Review of a minibinder against a COQ10 START domain protein

The target is a coenzyme Q-binding protein COQ10 START domain-containing protein from Alphaproteobacteria, or possibly one domain of it. The site combines a largely hydrophobic helical stretch near the C-terminus with neighboring strands and loops.

Target sequence: MTEAVSLIRHSPFSAQQMCDLVRDIDNYSKFVPYCTASRVTSVTEEEGQTVMMADLRVAYKMLRETYTSKIALDNDALTIHVSQANGPFRKLDNRWTFTDTAEGSDIHFYLDFEFGVPLLRQIIQPMMGRVVEKFVSAFEERALTIYS

The 63-residue binder meets this site with a sheet and a helix. Its starting sequence is: METVTIRAGDKRLTLRRFDDGSWDIELYNSDTGKRETEYYSDKADAKLYDYVLKILEFFLDLQ

Folding the sequences together gives this model.
Amino acid sequence: MTEAVSLIRHSPFSAQQMCDLVRDIDNYSKFVPYCTASRVTSVTEEEGQTVMMADLRVAYKMLRETYTSKIALDNDALTIHVSQANGPFRKLDNRWTFTDTAEGSDIHFYLDFEFGVPLLRQIIQPMMGRVVEKFVSAFEERALTIYS
Amino acid sequence: METVTIRAGDKRLTLRRFDDGSWDIELYNSDTGKRETEYYSDKADAKLYDYVLKILEFFLDLQ
């Protein structure tokens, strides 16, 4: 059985500000952990959504992966859906939703993934919470730098 | 034959790569005694072994 990772974080910045930060993939290599290169390679309109393709490079010791993400942005609903166009996952389903609050915004983050080696997930599933927290915290910290 | 063993709490993951390039992965839960094994013998699966090792190194270093 697979378990998705889901979390909600509060930001003092607006939902639009946080959505703009997460969609700005060209700048990920400046602050996203282990991301050594990032570039949006195409932008198209599909069925009322902005769809981006982006190439990313992740590096850690011997781990060196370049992969392509498909990003579907609904700018009215302030939702971002990320999937893998090619890469090491059998399934990757990442979703962001940003909702305004009285004191800023809530960031809703969801990740579900599968490897082609199901038993691998059993070992790494307990560690995924830490990885996701580190990833989302990087955006929270970046926002404090650029929006304050 | 190459063997790599990794522990995380009550779980132990063992990877074995055989001389013909096939490999298996075994998960043992010492709390329950449950043991699960998956075999990978296709040529398409041979490259997955290297990915599994790299992914495991990444996650172990986060502990």

All structures and binding outcomes here are computed, not measured. Each variant mutates the working design, the best binder so far, and is compared with it.

1. Ala8→His, Lys11→Met and Glu36→Lys change the binder's sheet, where Ala8 grazes target Ile123 and Met127, Lys11 touches target Ile123, and Glu36 touches target Leu119. The variant ranks better and becomes the working design. His8 and binder Leu60 now rest on target Met127, while Met11 and Lys36 keep their predecessors' partners. Fuller cover of this nonpolar surface may help, but no single mutation can be credited.

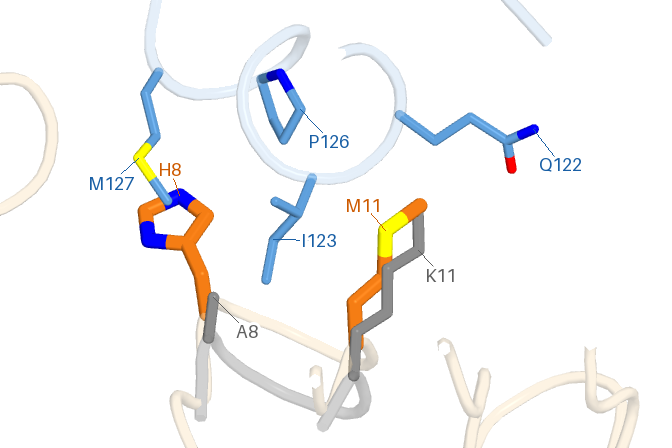
Lys11→Met and Ala8→His near target Ile123 and Met127, with old side chains gray, new ones orange and target residues blue. These views use one predicted model apiece and draw its polar contacts as dashes; the text goes by what most predictions agree on, which may be fewer bonds.

2. Tyr51→Met replaces a helix residue lying against target Leu63, Glu65 and Pro88. The mutation is predicted to be neutral and is not kept. Met51 retains only Pro88, suggesting that tyrosine's wider contacts bring little net benefit.

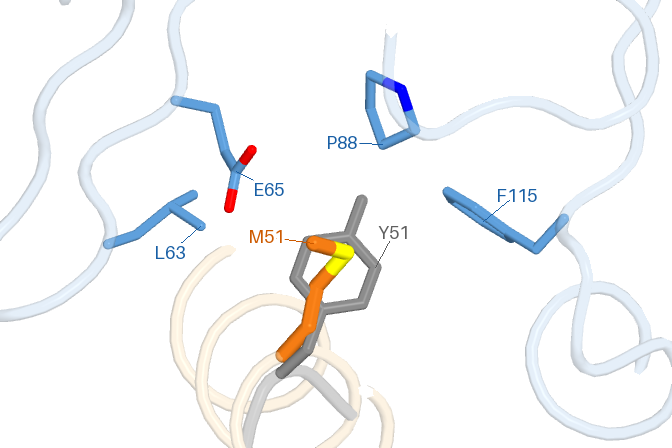
Tyr51→Met with target Leu63, Glu65, Pro88 and Phe115.

3. Asp31→Glu lengthens a loop residue with no steady target contact. The ranking is about the same, so Asp31 stays. Glutamate keeps the charge and likewise finds no partner.

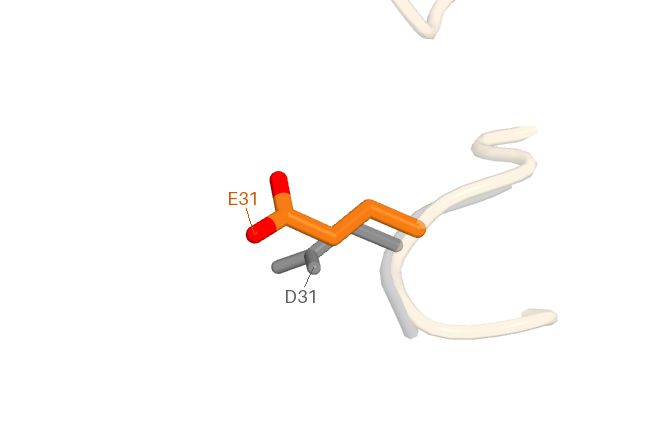
Asp31→Glu, with no target residue close enough to draw.

4. Gln63→Tyr alters the binder's last residue, which touches target Met127 and hydrogen-bonds to its backbone, while its own backbone bonds to target Arg130. A large predicted loss follows. Tyr63 still touches Met127, but both hydrogen bonds disappear, which may loosen the end of the binder.

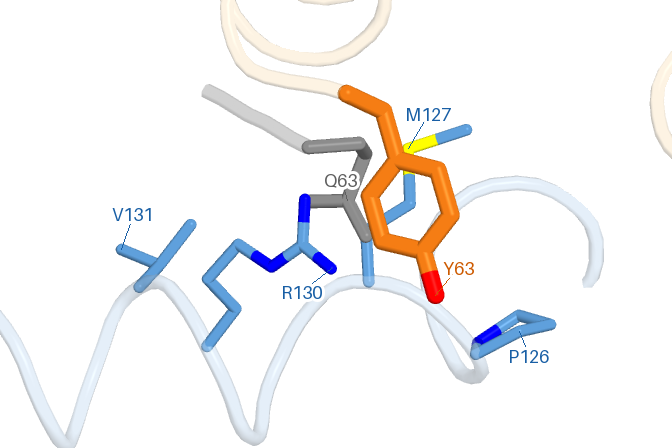
Gln63→Tyr beside target Met127 and Arg130.

5. Leu13→Val, Leu27→Gln and Phe59→Lys come together. In the sheet, Leu13 meets target Ile123 and Leu27 meets target Leu119 and Gln122; on the helix, Phe59 sits among target Ile124, Met127, Met128 and Val131. The variant ranks far worse, and the model cannot place it reliably. A charge in that hydrophobic patch is a plausible cause, though the sheet mutations may contribute.

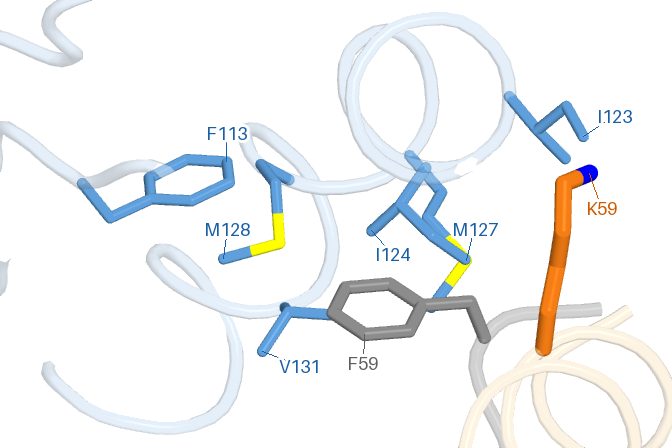
Phe59→Lys among target Ile124, Met127, Met128 and Val131.

6. Tyr40→Phe, Tyr51→Phe and Ile55→Ala span sheet and helix. Tyr40 touches target Val117, Tyr51 touches target Leu63, Glu65 and Pro88, and Ile55 bridges target Leu63, Phe115 and Leu120. By the model, this variant is less likely to bind. Both new rings keep the old partners and Phe51 adds target Phe115, but Ala55 only brushes Leu63. Lost nonpolar bulk there may be responsible, though it is not tested alone.

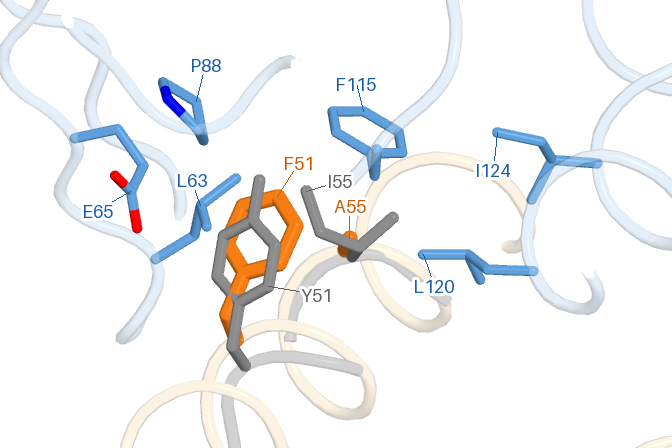
Tyr51→Phe and Ile55→Ala with target Leu63, Phe115 and Leu120.

7. Asp61→Gln neutralizes a helix residue that hydrogen-bonds to target Tyr60 and forms a salt bridge with target Lys61. It is predicted to be strongly deleterious. Gln61 keeps the hydrogen bond and touches both residues, so the missing charge pair is the likely reason. A new salt bridge from binder Lys54 to target Glu65 does not compensate.

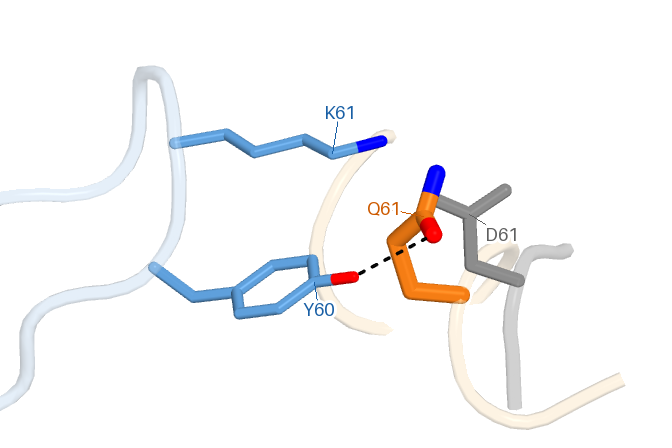
Asp61→Gln beside target Tyr60 and Lys61.

8. His8→Ile, Glu57→Lys and Phe58→Ile change, respectively, a contact with target Met127, a salt bridge to target Lys61, and a ring against target Tyr34, Tyr60 and Leu63. The predicted loss is large. Ile8 shifts to target Ile123, Lys57 turns to target Met62, and Ile58 loses Tyr34. Charge reversal and reduced aromatic packing could both matter.

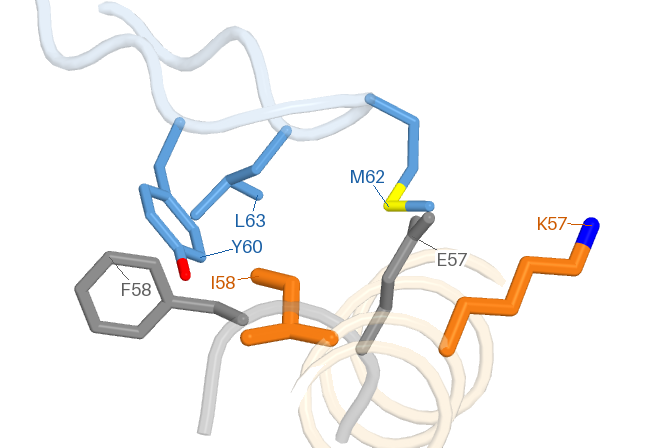
Phe58→Ile and Glu57→Lys near target Tyr60, Met62 and Leu63, with the old binder laid onto the new pose.

9. Leu13→Phe enlarges a strand residue resting on target Ile123. This is predicted to destabilize the complex greatly. Phe13 still reaches Ile123, but binder His8, Lys54 and Ile55 part from target Met127, Met62 and Leu63, respectively. The ring may alter how the whole binder sits.

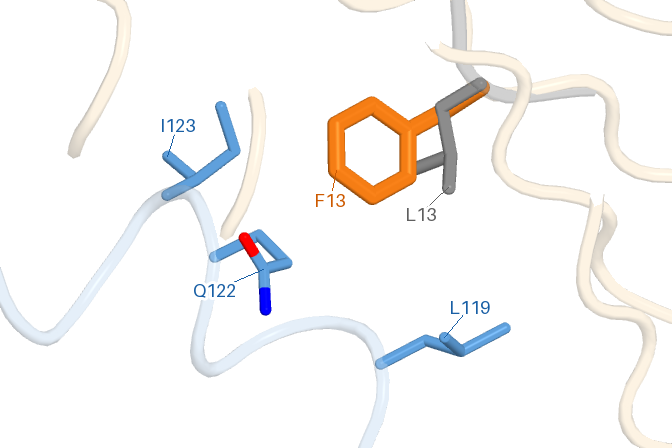
Leu13→Phe near target Leu119, Gln122 and Ile123, with the old binder laid onto the new pose.

10. Ile55→Asp, Leu56→Phe and Leu62→Met all lie on the helix. Ile55 contacts target Leu63, Phe115 and Leu120, Leu56 shares Leu120, and Leu62 contacts target Tyr34, Val131 and Lys134. The variant ranks far worse, with no dependable bound arrangement. Burying aspartate among nonpolar side chains is probably costly, although the effects cannot be separated.

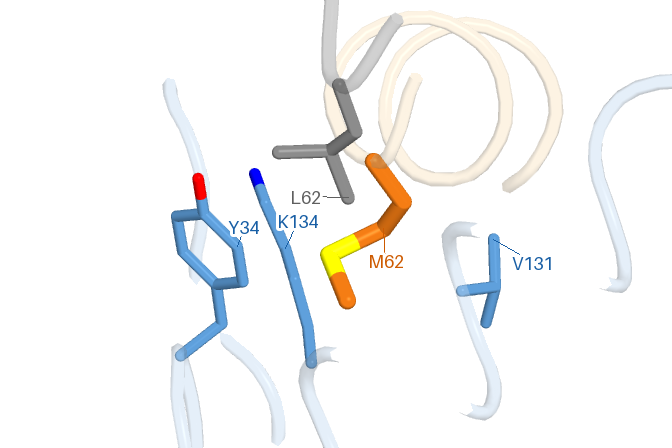
Leu62→Met with target Tyr34, Val131 and Lys134.

11. Asp42→Gly removes a loop side chain that has no lasting contact with the target. The predicted effect is neutral, and the working design stands. Gly42 makes no steady contact either, consistent with a position outside the interface.

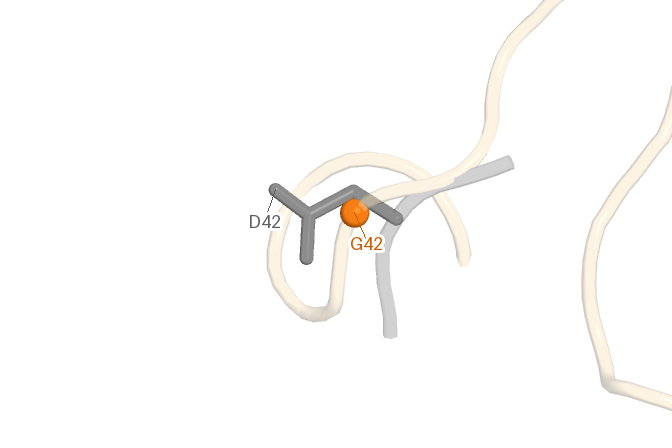
Asp42→Gly, with no target residue within drawing distance.

12. Leu13→Lys puts a charge where leucine meets target Ile123. The model makes binding far less likely. Lys13 touches Ile123 and hydrogen-bonds to its backbone, but binder His8 and Met11 lose target Met127 and Ile123, respectively. As with phenylalanine, replacing this leucine seems to disturb neighboring packing.

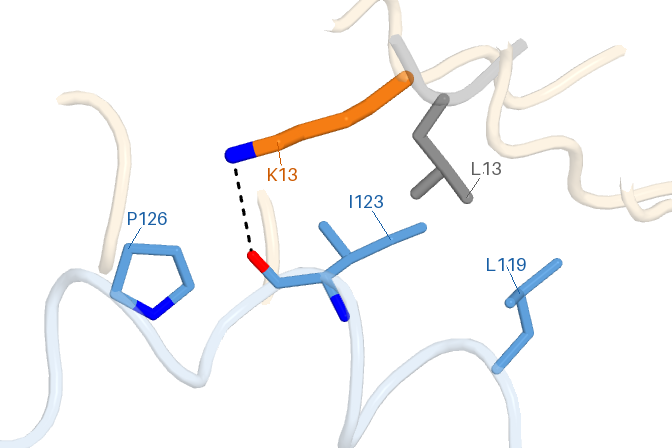
Leu13→Lys near target Leu119, Ile123 and Pro126.

13. Ile25→Leu, Tyr40→Phe and Glu57→Pro are combined. Ile25 lies on target Val117 and Leu119, Tyr40 shares Val117, and Glu57 pairs with target Lys61. The result is a large predicted loss, and the binder's placement becomes uncertain. Proline may disrupt the helix, but there are no reliable contacts to confirm a cause.

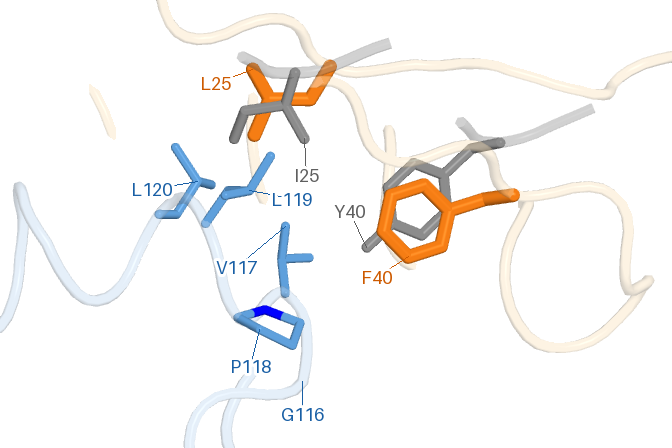
Ile25→Leu and Tyr40→Phe beside target Val117 and Leu119.

14. Tyr51→Thr shortens the side chain touching target Leu63, Glu65 and Pro88. The variant ranks about level and is not adopted. Thr51 only skims Glu65, again suggesting that tyrosine contributes little here.

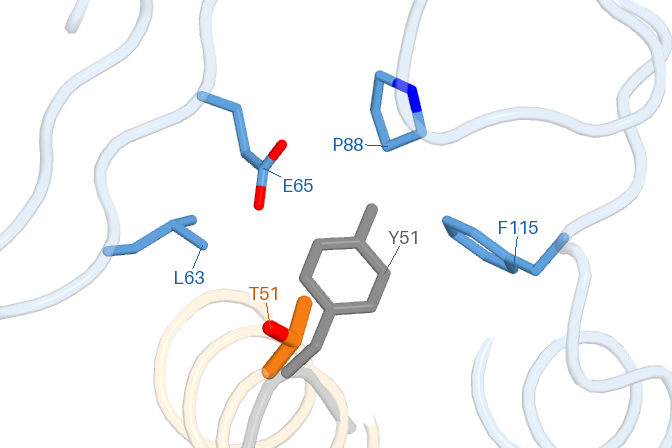
Tyr51→Thr with target Leu63, Glu65, Pro88 and Phe115.

15. Glu38→Leu, Phe59→Met and Leu60→Ile affect sheet and helix. Glu38 touches target Pro118 and Leu119 and hydrogen-bonds to the latter's backbone; Phe59 occupies its hydrophobic patch, and Leu60 meets target Met127. The set is predicted to be strongly deleterious. Leu38 cannot make the hydrogen bond, Met59 loses target Met128 and Val131, and Ile60 has no steady partner. Any of these could contribute.

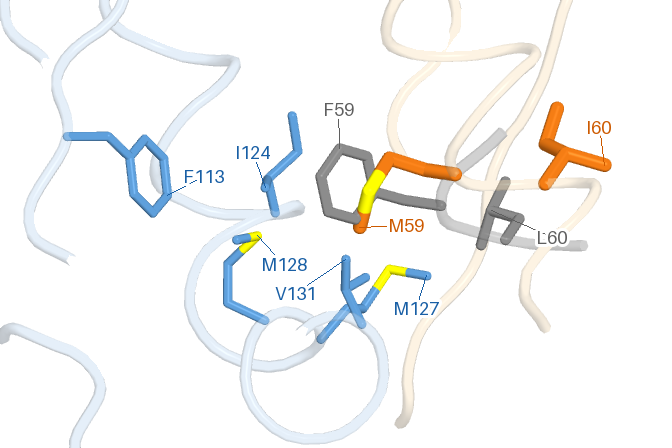
Phe59→Met and Leu60→Ile near target Ile124, Met127, Met128 and Val131.

16. Tyr51→Phe removes the hydroxyl from the ring against target Leu63, Glu65 and Pro88. This is a predicted gain, and it enters the working design. Phe51 keeps those partners and adds target Phe115. A fully nonpolar ring apparently reaches that neighbor as tyrosine, methionine and threonine do not. The loss in variant 6 therefore probably comes from its other mutations.

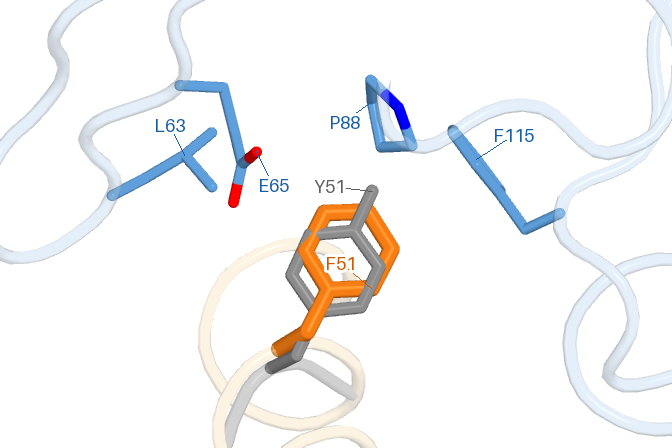
Tyr51→Phe with target Leu63, Glu65, Pro88 and Phe115.

17. Leu27→Ile, Phe59→Val and Leu62→Met reshape nonpolar contacts. Leu27 touches target Leu119, Gln122 and Ile123, Phe59 fills its patch, and Leu62 touches target Tyr34, Val131 and Lys134. The variant ranks far worse. Ile27 keeps only Leu119, Val59 gains Ile123 but loses target Met128 and Val131, and Met62 moves to target Met127. Shape seems to matter as well as hydrophobicity.

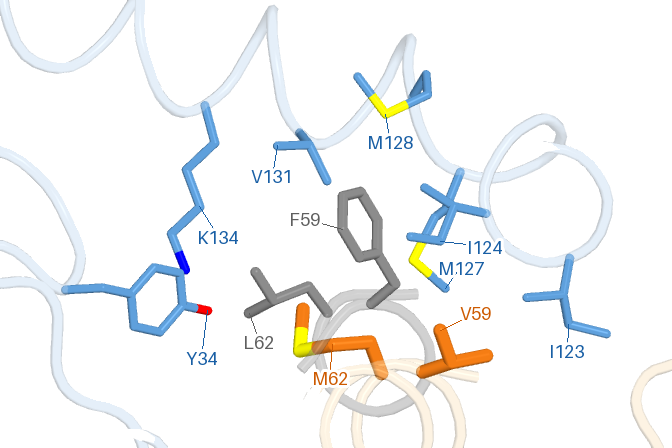
Phe59→Val and Leu62→Met near target Tyr34, Met127, Met128 and Val131.

18. Ile6→Tyr, His8→Thr and Glu38→Asp alter the sheet. Ile6 grazes target Ile123, His8 rests on target Pro126 and Met127, and Glu38 touches target Pro118 and bonds to the backbone of target Leu119. The combination is predicted to destabilize the complex. Tyr6 has no steady contact, Thr8 moves to Ile123, and Asp38 touches only Leu119, without the hydrogen bond. The shorter acid's reach may be part of the explanation.

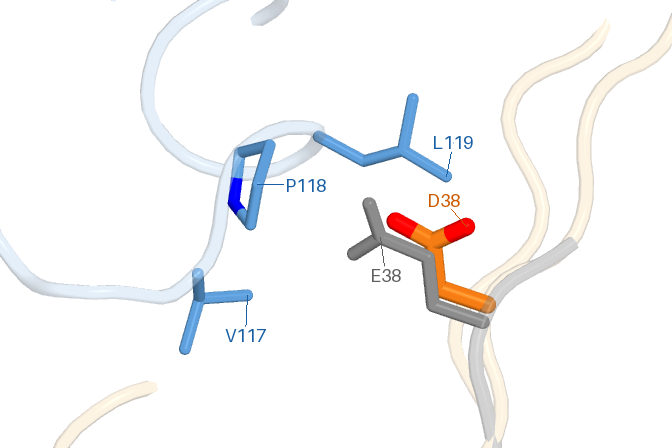
Glu38→Asp beside target Val117, Pro118 and Leu119.

The best design is variant 16, which carries Ala8→His, Lys11→Met, Glu36→Lys and Tyr51→Phe. It ranks far better than the start, and its interface is predicted with confidence.

Final sequence: METVTIRHGDMRLTLRRFDDGSWDIELYNSDTGKRKTEYYSDKADAKLYDFVLKILEFFLDLQ

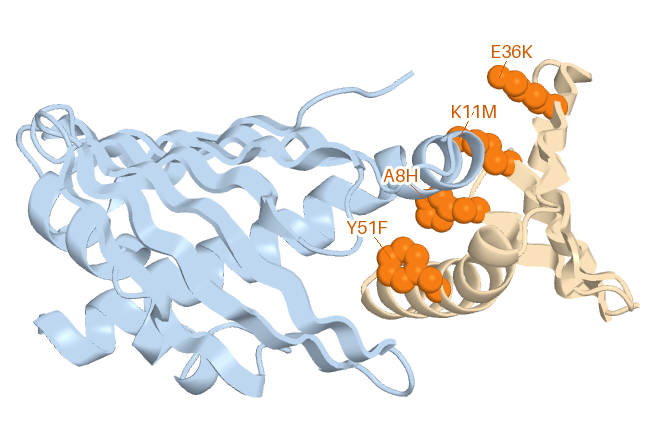
The final complex, with the target pale blue, the binder pale orange and side chains that differ from the start as orange spheres.

The predictions favor a helix with closely fitted hydrophobic side chains: binder Phe51 and Ile55 against target Leu63 and Phe115, binder Phe58 against target Tyr34 and Tyr60, and binder Phe59 and Leu62 around target Val131. On the sheet, they favor binder Leu13 against target Ile123, with binder Ile25 and Leu27 covering target Leu119. Binder His8, Met11 and Lys36 are supported as a group. Among these positions, only 13 and 51 are tested singly.

Around this core, the model prefers an acid at binder position 61 for target Lys61 and glutamine at 63 for the backbone of target Met127. Mixed variants also suggest keeping binder Glu38 and Glu57. The mutations at binder loop positions 31 and 42 make little difference. The predictions argue against a ring or a positive charge at binder position 13 and, less directly, against charged or smaller side chains at 55 and 59 and proline within the helix.